# Reading a nanobody interface on the Uup C-terminal domain

The target is an ABC transporter Uup C-terminal domain-containing protein from Rubrobacteraceae, and the sequence may cover just one domain of it.

Target: MEREGPEVRAGKERRMAMAEEIRKLELVRDRLRGVEEIAQTYPEGHDMRTRLDDLHLERVISAVEEELRDLWDRTLHPRGT

Starting nanobody: QVQLVESGGGSVQAGGSLRLSCAASGTTDDIYTVGWFRQAPGKEREGVAALDTRGGSTYYADSVKGRFTVSLDNAKNTVYLQMNSLKPEDTALYYCAASYFTAYRWEHEEIYDYWGQGTQVTVSA

Computed backbone of the complex, before any changes:
Amino acid sequence: MEREGPEVRAGKERRMAMAEEIRKLELVRDRLRGVEEIAQTYPEGHDMRTRLDDLHLERVISAVEEELRDLWDRTLHPRGT
Amino acid sequence: QVQLVESGGGSVQAGGSLRLSCAASGTTDDIYTVGWFRQAPGKEREGVAALDTRGGSTYYADSVKGRFTVSLDNAKNTVYLQMNSLKPEDTALYYCAASYFTAYRWEHEEIYDYWGQGTQVTVSA
Repeated sequence: MEREGPEVRAGKERRMAMAEEIRKLELVRDRLRGVEEIAQTYPEGHDMRTRLDDLHLERVISAVEEELRDLWDRTLHPRGT
Repeated sequence: QVQLVESGGGSVQAGGSLRLSCAASGTTDDIYTVGWFRQAPGKEREGVAALDTRGGSTYYADSVKGRFTVSLDNAKNTVYLQMNSLKPEDTALYYCAASYFTAYRWEHEEIYDYWGQGTQVTVSA
């Protein structure tokens, strides 16, 4: 029978938004890892392998993983929320 | 809002089996992880198992791997914990919990947004 105040509702909305951002970034990371896996099915020297390797997806994945680490840290250790 | 009700607890002798149920009601569309936790007398509550509600991946604490299985019945909005080969050290109050977050940190209580009131499991030597 409890009624939520505006601050509690806003806090829940921020948690849901953070959870959604984490879900999106995890999907991006996983899809990019999938592209890397597919690239490995080509022999070295193959035109498509070279083109995929030249995208340097490992750098994009690392940036996403850094943001994910930060978001998860904020989830597990809320700071002045 | 989501409400969680656990059932299926009871007393059993070592080596026995029990199946716990966690029935969910309310607005469950945003729930991505359901976890099971337990708390034995004098101990901190610990994560036991979890399930990703979308992909169906399951996760287990090392102490229960191979003995416990978590599953989901979408039609009933119910998550189960099948507990086989029970040991006296499995004696605890068992809770289910639901999270808006993915299961990456499933063992951490901080990610869970809704909790049931618990169901007691007692395993006699």

Residues are numbered sequentially along each chain, not by an antibody scheme. All structures and binding changes here are computed predictions, not observations.

The site is mostly helical. One stretch of the target presents K12, R15, M16, M18, A19, I22, R23 and E26, and another presents W72, T75 and L76, with E4 and P78 in loops. The nanobody meets it mainly through CDR3, joined by D30 and Y32 of CDR1 and Q1 of the framework. Each mutant is built on the current lead, meaning the best design so far, and compared with it. The starting nanobody is the first lead.

## Binder positions 100 and 101

Introduced into the current lead, F101→G produces a large predicted loss in binding. The binder's F101 lies against target R15, M18, A19, I22, W72 and T75, bridging both helical stretches. With glycine, the model cannot place the nanobody reliably. Removing the ring probably empties a largely nonpolar pocket, and glycine may also loosen the loop.

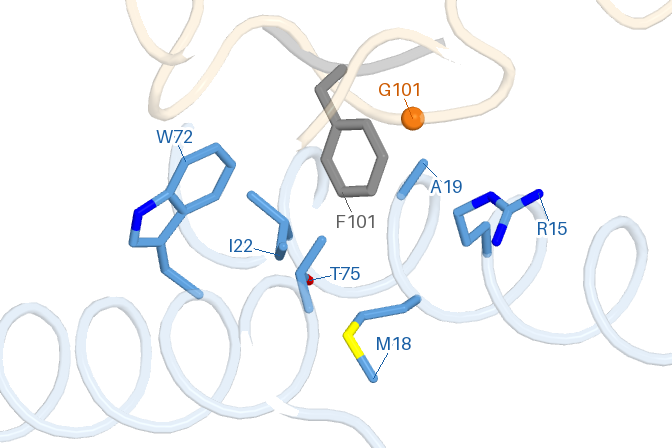
F101→G beside target R15, M18, A19, I22, W72 and T75, with the old side chain gray, the new one orange and target residues blue. In every panel, a dashed line is a polar contact in that particular model; only those that persist from model to model count as bonds in the text.

The bottom line on Y100→F is improved predicted binding. The binder's tyrosine rests on target M16 and hydrogen bonds to R23 through the backbone. Phenylalanine keeps both contacts and also lies against R15. The hydroxyl has no recorded bonding partner, so dropping it may let the ring settle between methionine and the carbon chain of arginine. This mutant becomes the lead.

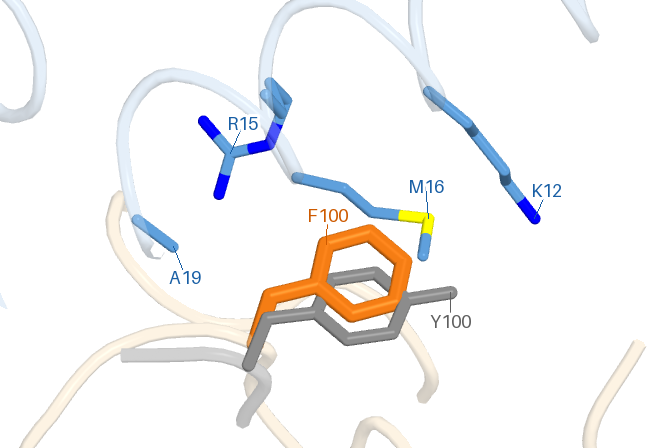
Y100→F with target K12, R15, M16 and A19.

## Around target E26 and R15

Per the model, T102→L with D113→W probably lowers affinity sharply. In the lead, the binder's T102 touches target R23 and E26 and hydrogen bonds to E26, while its D113 forms a salt bridge with R15. The mutant has no dependable bound structure. Both edits put hydrophobic bulk where a small polar group meets a charged partner, so either could be responsible.

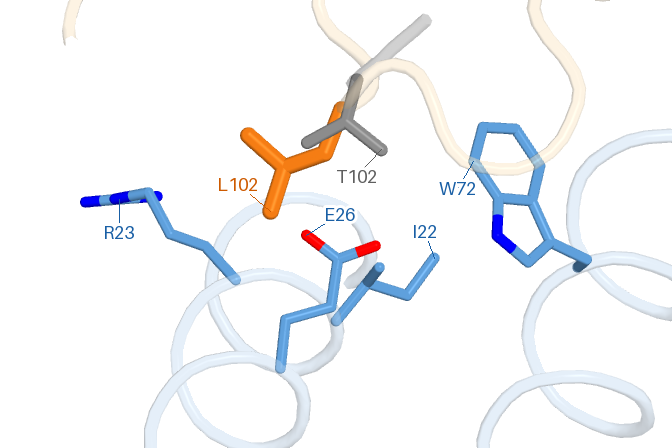
T102→L with target I22, R23, E26 and W72.

Made together in the current lead, F101→Y and D113→Q produce a large loss in computed binding. Tyrosine stays against target A19, I22, W72 and T75 and hydrogen bonds to T75, but leaves R15 and M18. Glutamine only grazes K12 and R15, without a salt bridge. The binder's E110 also leaves L76, and its I111 loses a backbone hydrogen bond to R15. A new hydrogen bond evidently need not pay for disruption around it, though the blame cannot be divided between the edits.

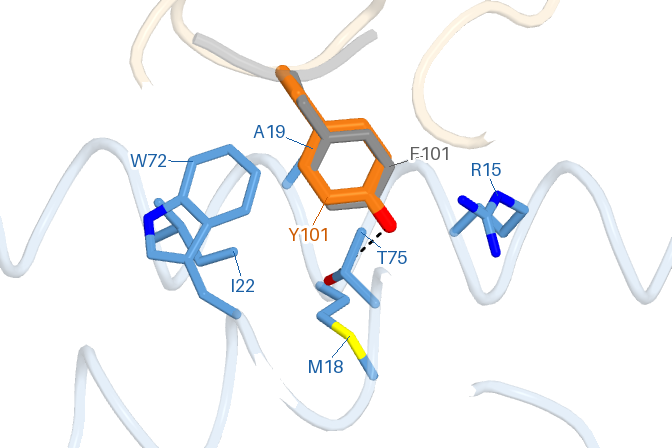
F101→Y with target R15, M18, A19, I22, W72 and T75.

## The W72 and L76 surface and the M16 side

For D30→E with R105→Y, the bottom line is better predicted binding. The binder's residue 30 still touches target M16, and residue 105 still covers W72 and L76. Elsewhere, the binder's F100 now reaches K12, and D113 gains a backbone hydrogen bond to it. An aromatic ring plausibly suits tryptophan and leucine better than a charged arginine does, but neither edit is tested alone. Both are carried into the new lead.

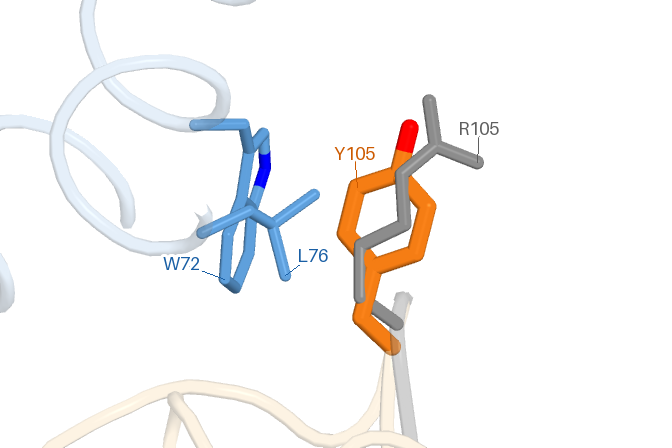
R105→Y with target W72 and L76.

According to the model, F100→L with I111→V probably weakens binding greatly. The binder's F100 spans target K12, R15 and M16, while I111 touches T75 and hydrogen bonds to R15 through the backbone. No convincing complex emerges for the mutant. Both replacements are smaller and may leave gaps, but the contacts do not explain why such mild changes cost so much.

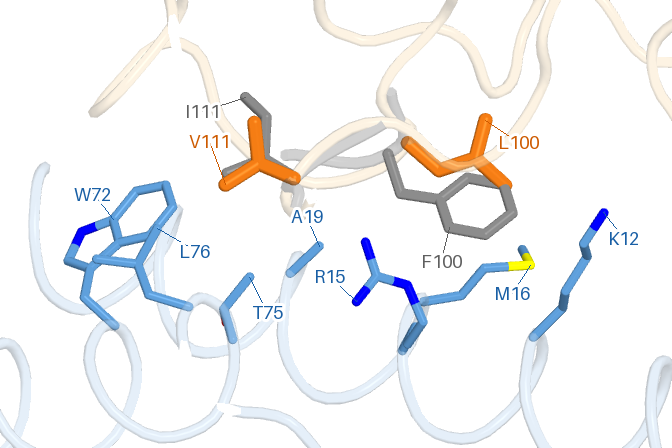
F100→L and I111→V laid onto the lead's pose, with target K12, R15, M16, A19, W72, T75 and L76.

Introducing Y105→F and D113→T into the current lead produces a predicted loss in binding. Phenylalanine covers target W72 and L76 as tyrosine does. Threonine has no stable contact, giving up the R15 salt bridge and the backbone bond to K12. The binder's I111 also releases R15 and T75, and Q1 leaves E4. Since position 105 keeps its partners, D113→T is the likelier cause.

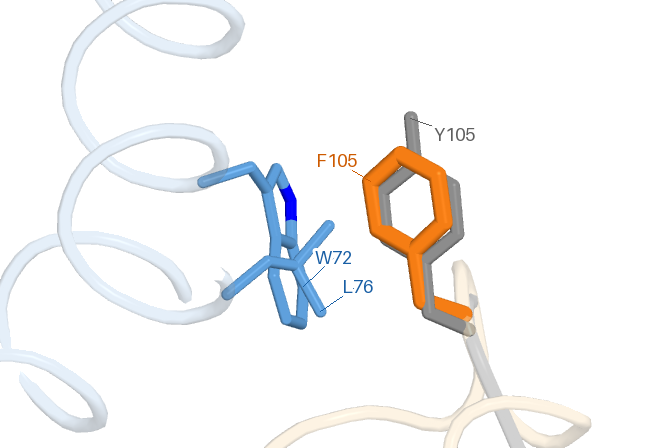
Y105→F with target W72 and L76.

## The central stretch of CDR3

The bottom line on F100→I with T102→S is that predicted binding is about unchanged. Isoleucine keeps target R15, M16 and the backbone bond to R23, trading K12 for A19. Serine keeps the hydrogen bond to E26 but not threonine's packing. Contacts from binder Q1 to E4, E30 to M16 and F101 to M18 also lapse. In this pairing, position 100 manages without a ring, and a hydroxyl seems sufficient at 102. The lead is retained.

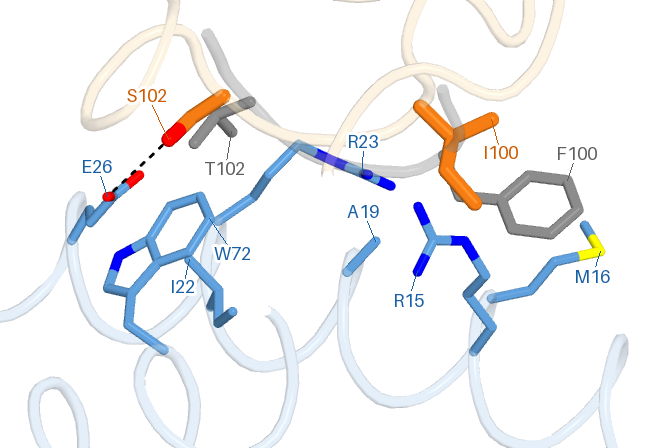
F100→I and T102→S with target R15, M16, A19, I22, R23, E26 and W72.

Per the model, Y105→P with D113→I probably cuts affinity severely. The edits remove the binder's ring over target W72 and L76 and its carboxylate opposite R15, and the complex can no longer be modelled with confidence. Proline may also distort the loop, so there are several possible causes.

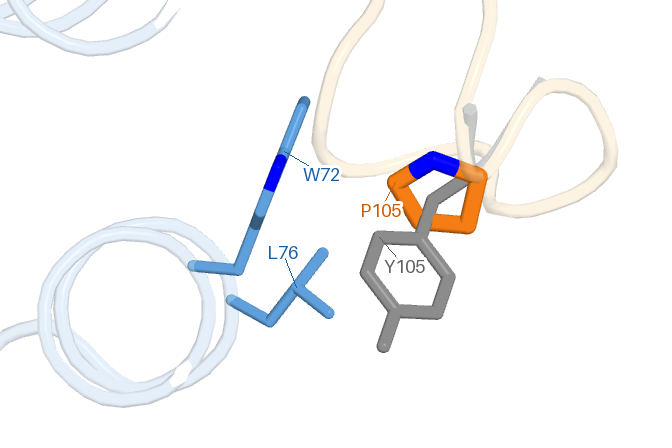
Y105→P with target W72 and L76.

Placed in the current lead, F101→V produces a large drop in predicted binding. As with glycine, no reliable binding arrangement is found. Valine is hydrophobic, but is probably too short to reach from target M18 and I22 across to W72 and T75. These two single edits suggest that the pocket needs size as well as nonpolar character.

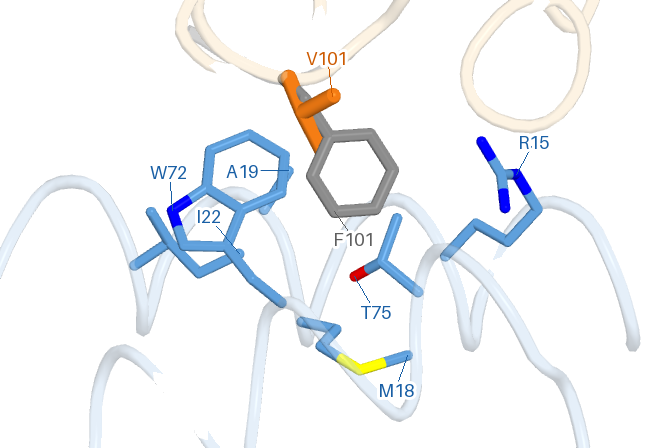
F101→V with target R15, M18, A19, I22, W72 and T75.

For F100→K with T102→N, the bottom line is much poorer predicted binding. The binder loses its ring against target K12, R15 and M16 and its hydroxyl beside E26, and its placement becomes uncertain. Lysine brings positive charge to an already positive patch, while asparagine may not reproduce the hydroxyl's bonding geometry. The pair does not reveal which matters more.

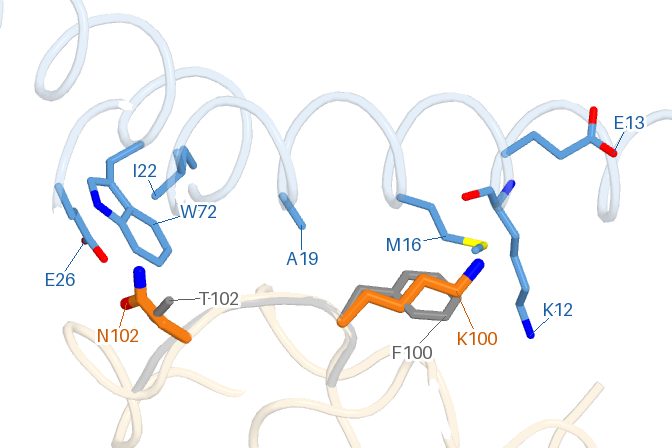
F100→K and T102→N laid onto the lead's pose, with target K12, E13, M16, A19, I22, E26 and W72.

## The rim of the site and its flanking residues

In the model, Y104→S with E110→I probably boosts affinity. The binder's Y104 contacts only target W72, whereas serine keeps that contact and adds a hydrogen bond to E26. Isoleucine at 110 retains the backbone bond to R15 and the contact with L76, and extends to P78. A hydroxyl suits a carboxylate, and a branched hydrocarbon suits leucine and proline, so either edit may help.

The gain comes even though binder Q1 leaves E4, I111 leaves T75 and D113 loses its backbone bond to K12. This mutant becomes the lead, with both edits.

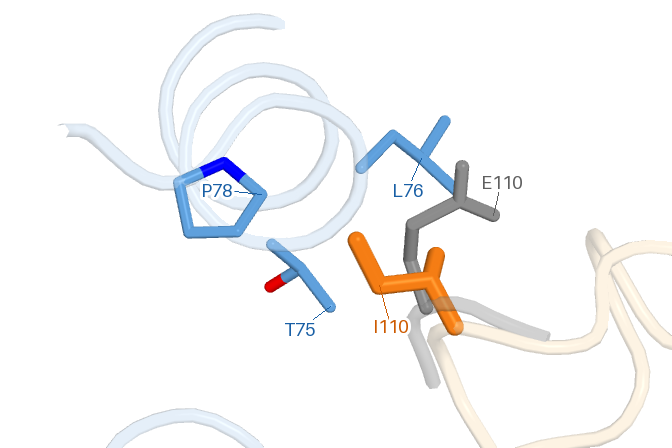
E110→I with target T75, L76 and P78.

Added to the current lead, F100→R and Y114→D produce essentially no net change in predicted binding. Arginine keeps only the backbone bond to target R23, losing the packing on K12, R15 and M16. The binder's Y114 merely brushes K12, and aspartate makes no lasting contact. Binder E30 also leaves M16, and F101 leaves M18. The contacts do not explain why these losses are tolerated, but the result cautions against blaming positive charge alone for the lysine mutant. The lead stays.

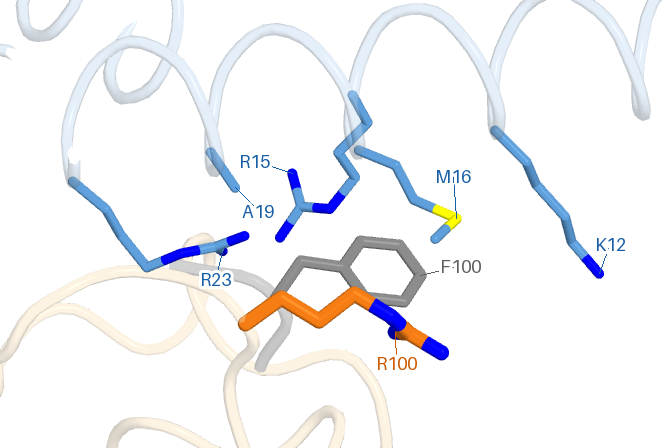
F100→R with target K12, R15, M16, A19 and R23.

The bottom line on Y112→R is far poorer predicted binding. The binder's Y112 hardly meets target R15, yet the mutant has no trustworthy docked structure. Lost contacts cannot account for this. The tyrosine may support the shape of CDR3, or arginine may repel R15.

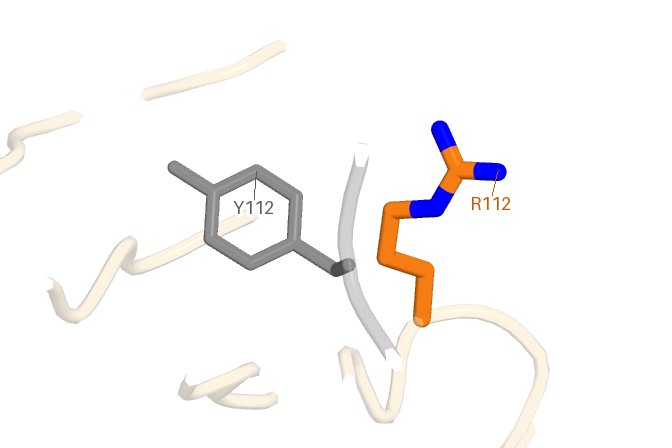
Y112→R laid onto the lead's pose, with no target residue close enough to draw.

## The A19 and R23 face

Per the model, F100→R with F101→P probably lowers affinity greatly. Both binder rings are removed from the target surface around R15, M16 and A19, and no confident placement remains. Arginine at 100 is tolerated alongside Y114→D, so suspicion falls on proline, which cannot fill the pocket as F101 does and constrains the backbone.

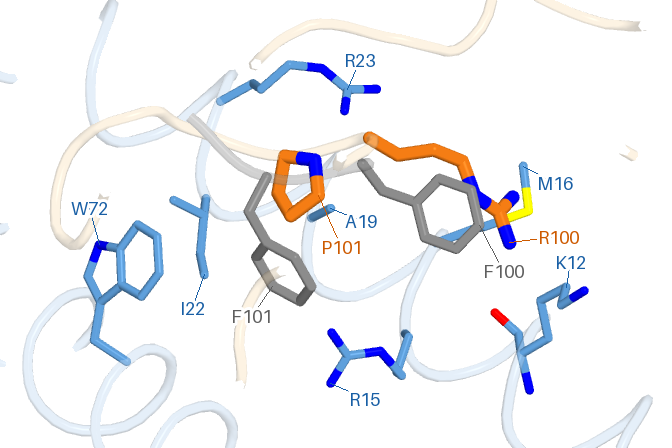
F100→R and F101→P laid onto the lead's pose, with target K12, R15, M16, A19, I22, R23 and W72.

Introduced into the current lead, Y32→D with D113→N produces a large predicted loss in binding. The binder's Y32 lies against target R23, which the shorter aspartate scarcely reaches despite its opposite charge. Asparagine at 113 resembles aspartate in shape but is neutral, and only skims R15. Binder F100 loses its backbone bond to R23, F101 its packing on R15, and I111 its backbone bond to R15. The hold on both arginines loosens, and either edit may contribute.

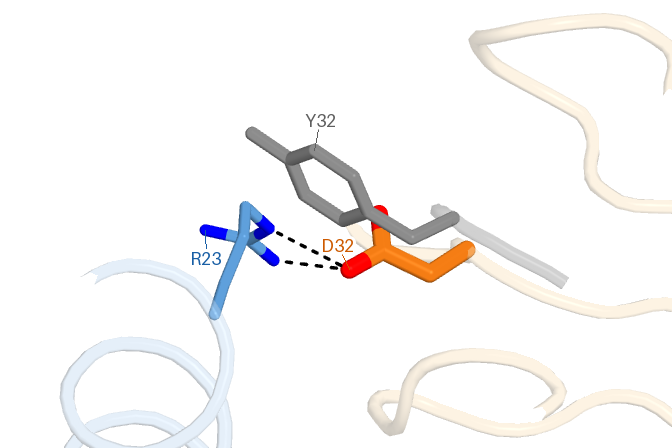
Y32→D with target R23.

## What this target wants from a binder

The best design overall carries D30→E, Y100→F, Y104→S, R105→Y and E110→I. It is predicted to bind far better than the starting nanobody, with a confidently modelled interface.

Final nanobody: QVQLVESGGGSVQAGGSLRLSCAASGTTDEIYTVGWFRQAPGKEREGVAALDTRGGSTYYADSVKGRFTVSLDNAKNTVYLQMNSLKPEDTALYYCAASFFTASYWEHEIIYDYWGQGTQVTVSA

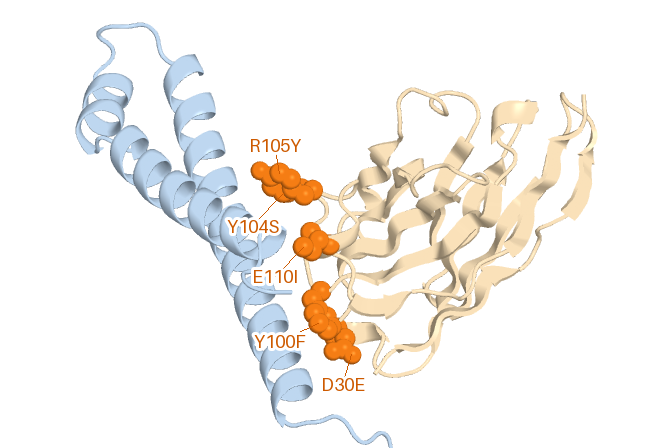
The whole final complex, with the target pale blue, the binder pale orange and side chains that differ from the start as orange spheres.

The predictions favor phenylalanine at binder position 101, filling the pocket between target M18, A19, I22, W72 and T75. They also favor aspartate at 113, opposite R15. Every mutant that replaces it fares worse, although each carries a second edit. Backbone hydrogen bonds from binder 110 and 111 to R15, and from 100 to R23, complete the core.

Around that core, the model favors small hydroxyl side chains at binder 102 and 104 facing target E26, an aromatic ring at 105 over W72 and L76, and isoleucine at 110 against L76 and P78. These preferences rest on paired edits, as does the case for keeping E30, Y32 and I111. At 100, phenylalanine improves on tyrosine, while isoleucine and arginine are tolerated in particular pairings.

The predictions argue against shrinking F101, removing the charge at 113, or putting arginine in place of Y112, however little that tyrosine touches the target. Prolines at 101 or 105 and side chains without a hydroxyl at 102 also deserve caution, since they appear only in mutants predicted to bind far worse.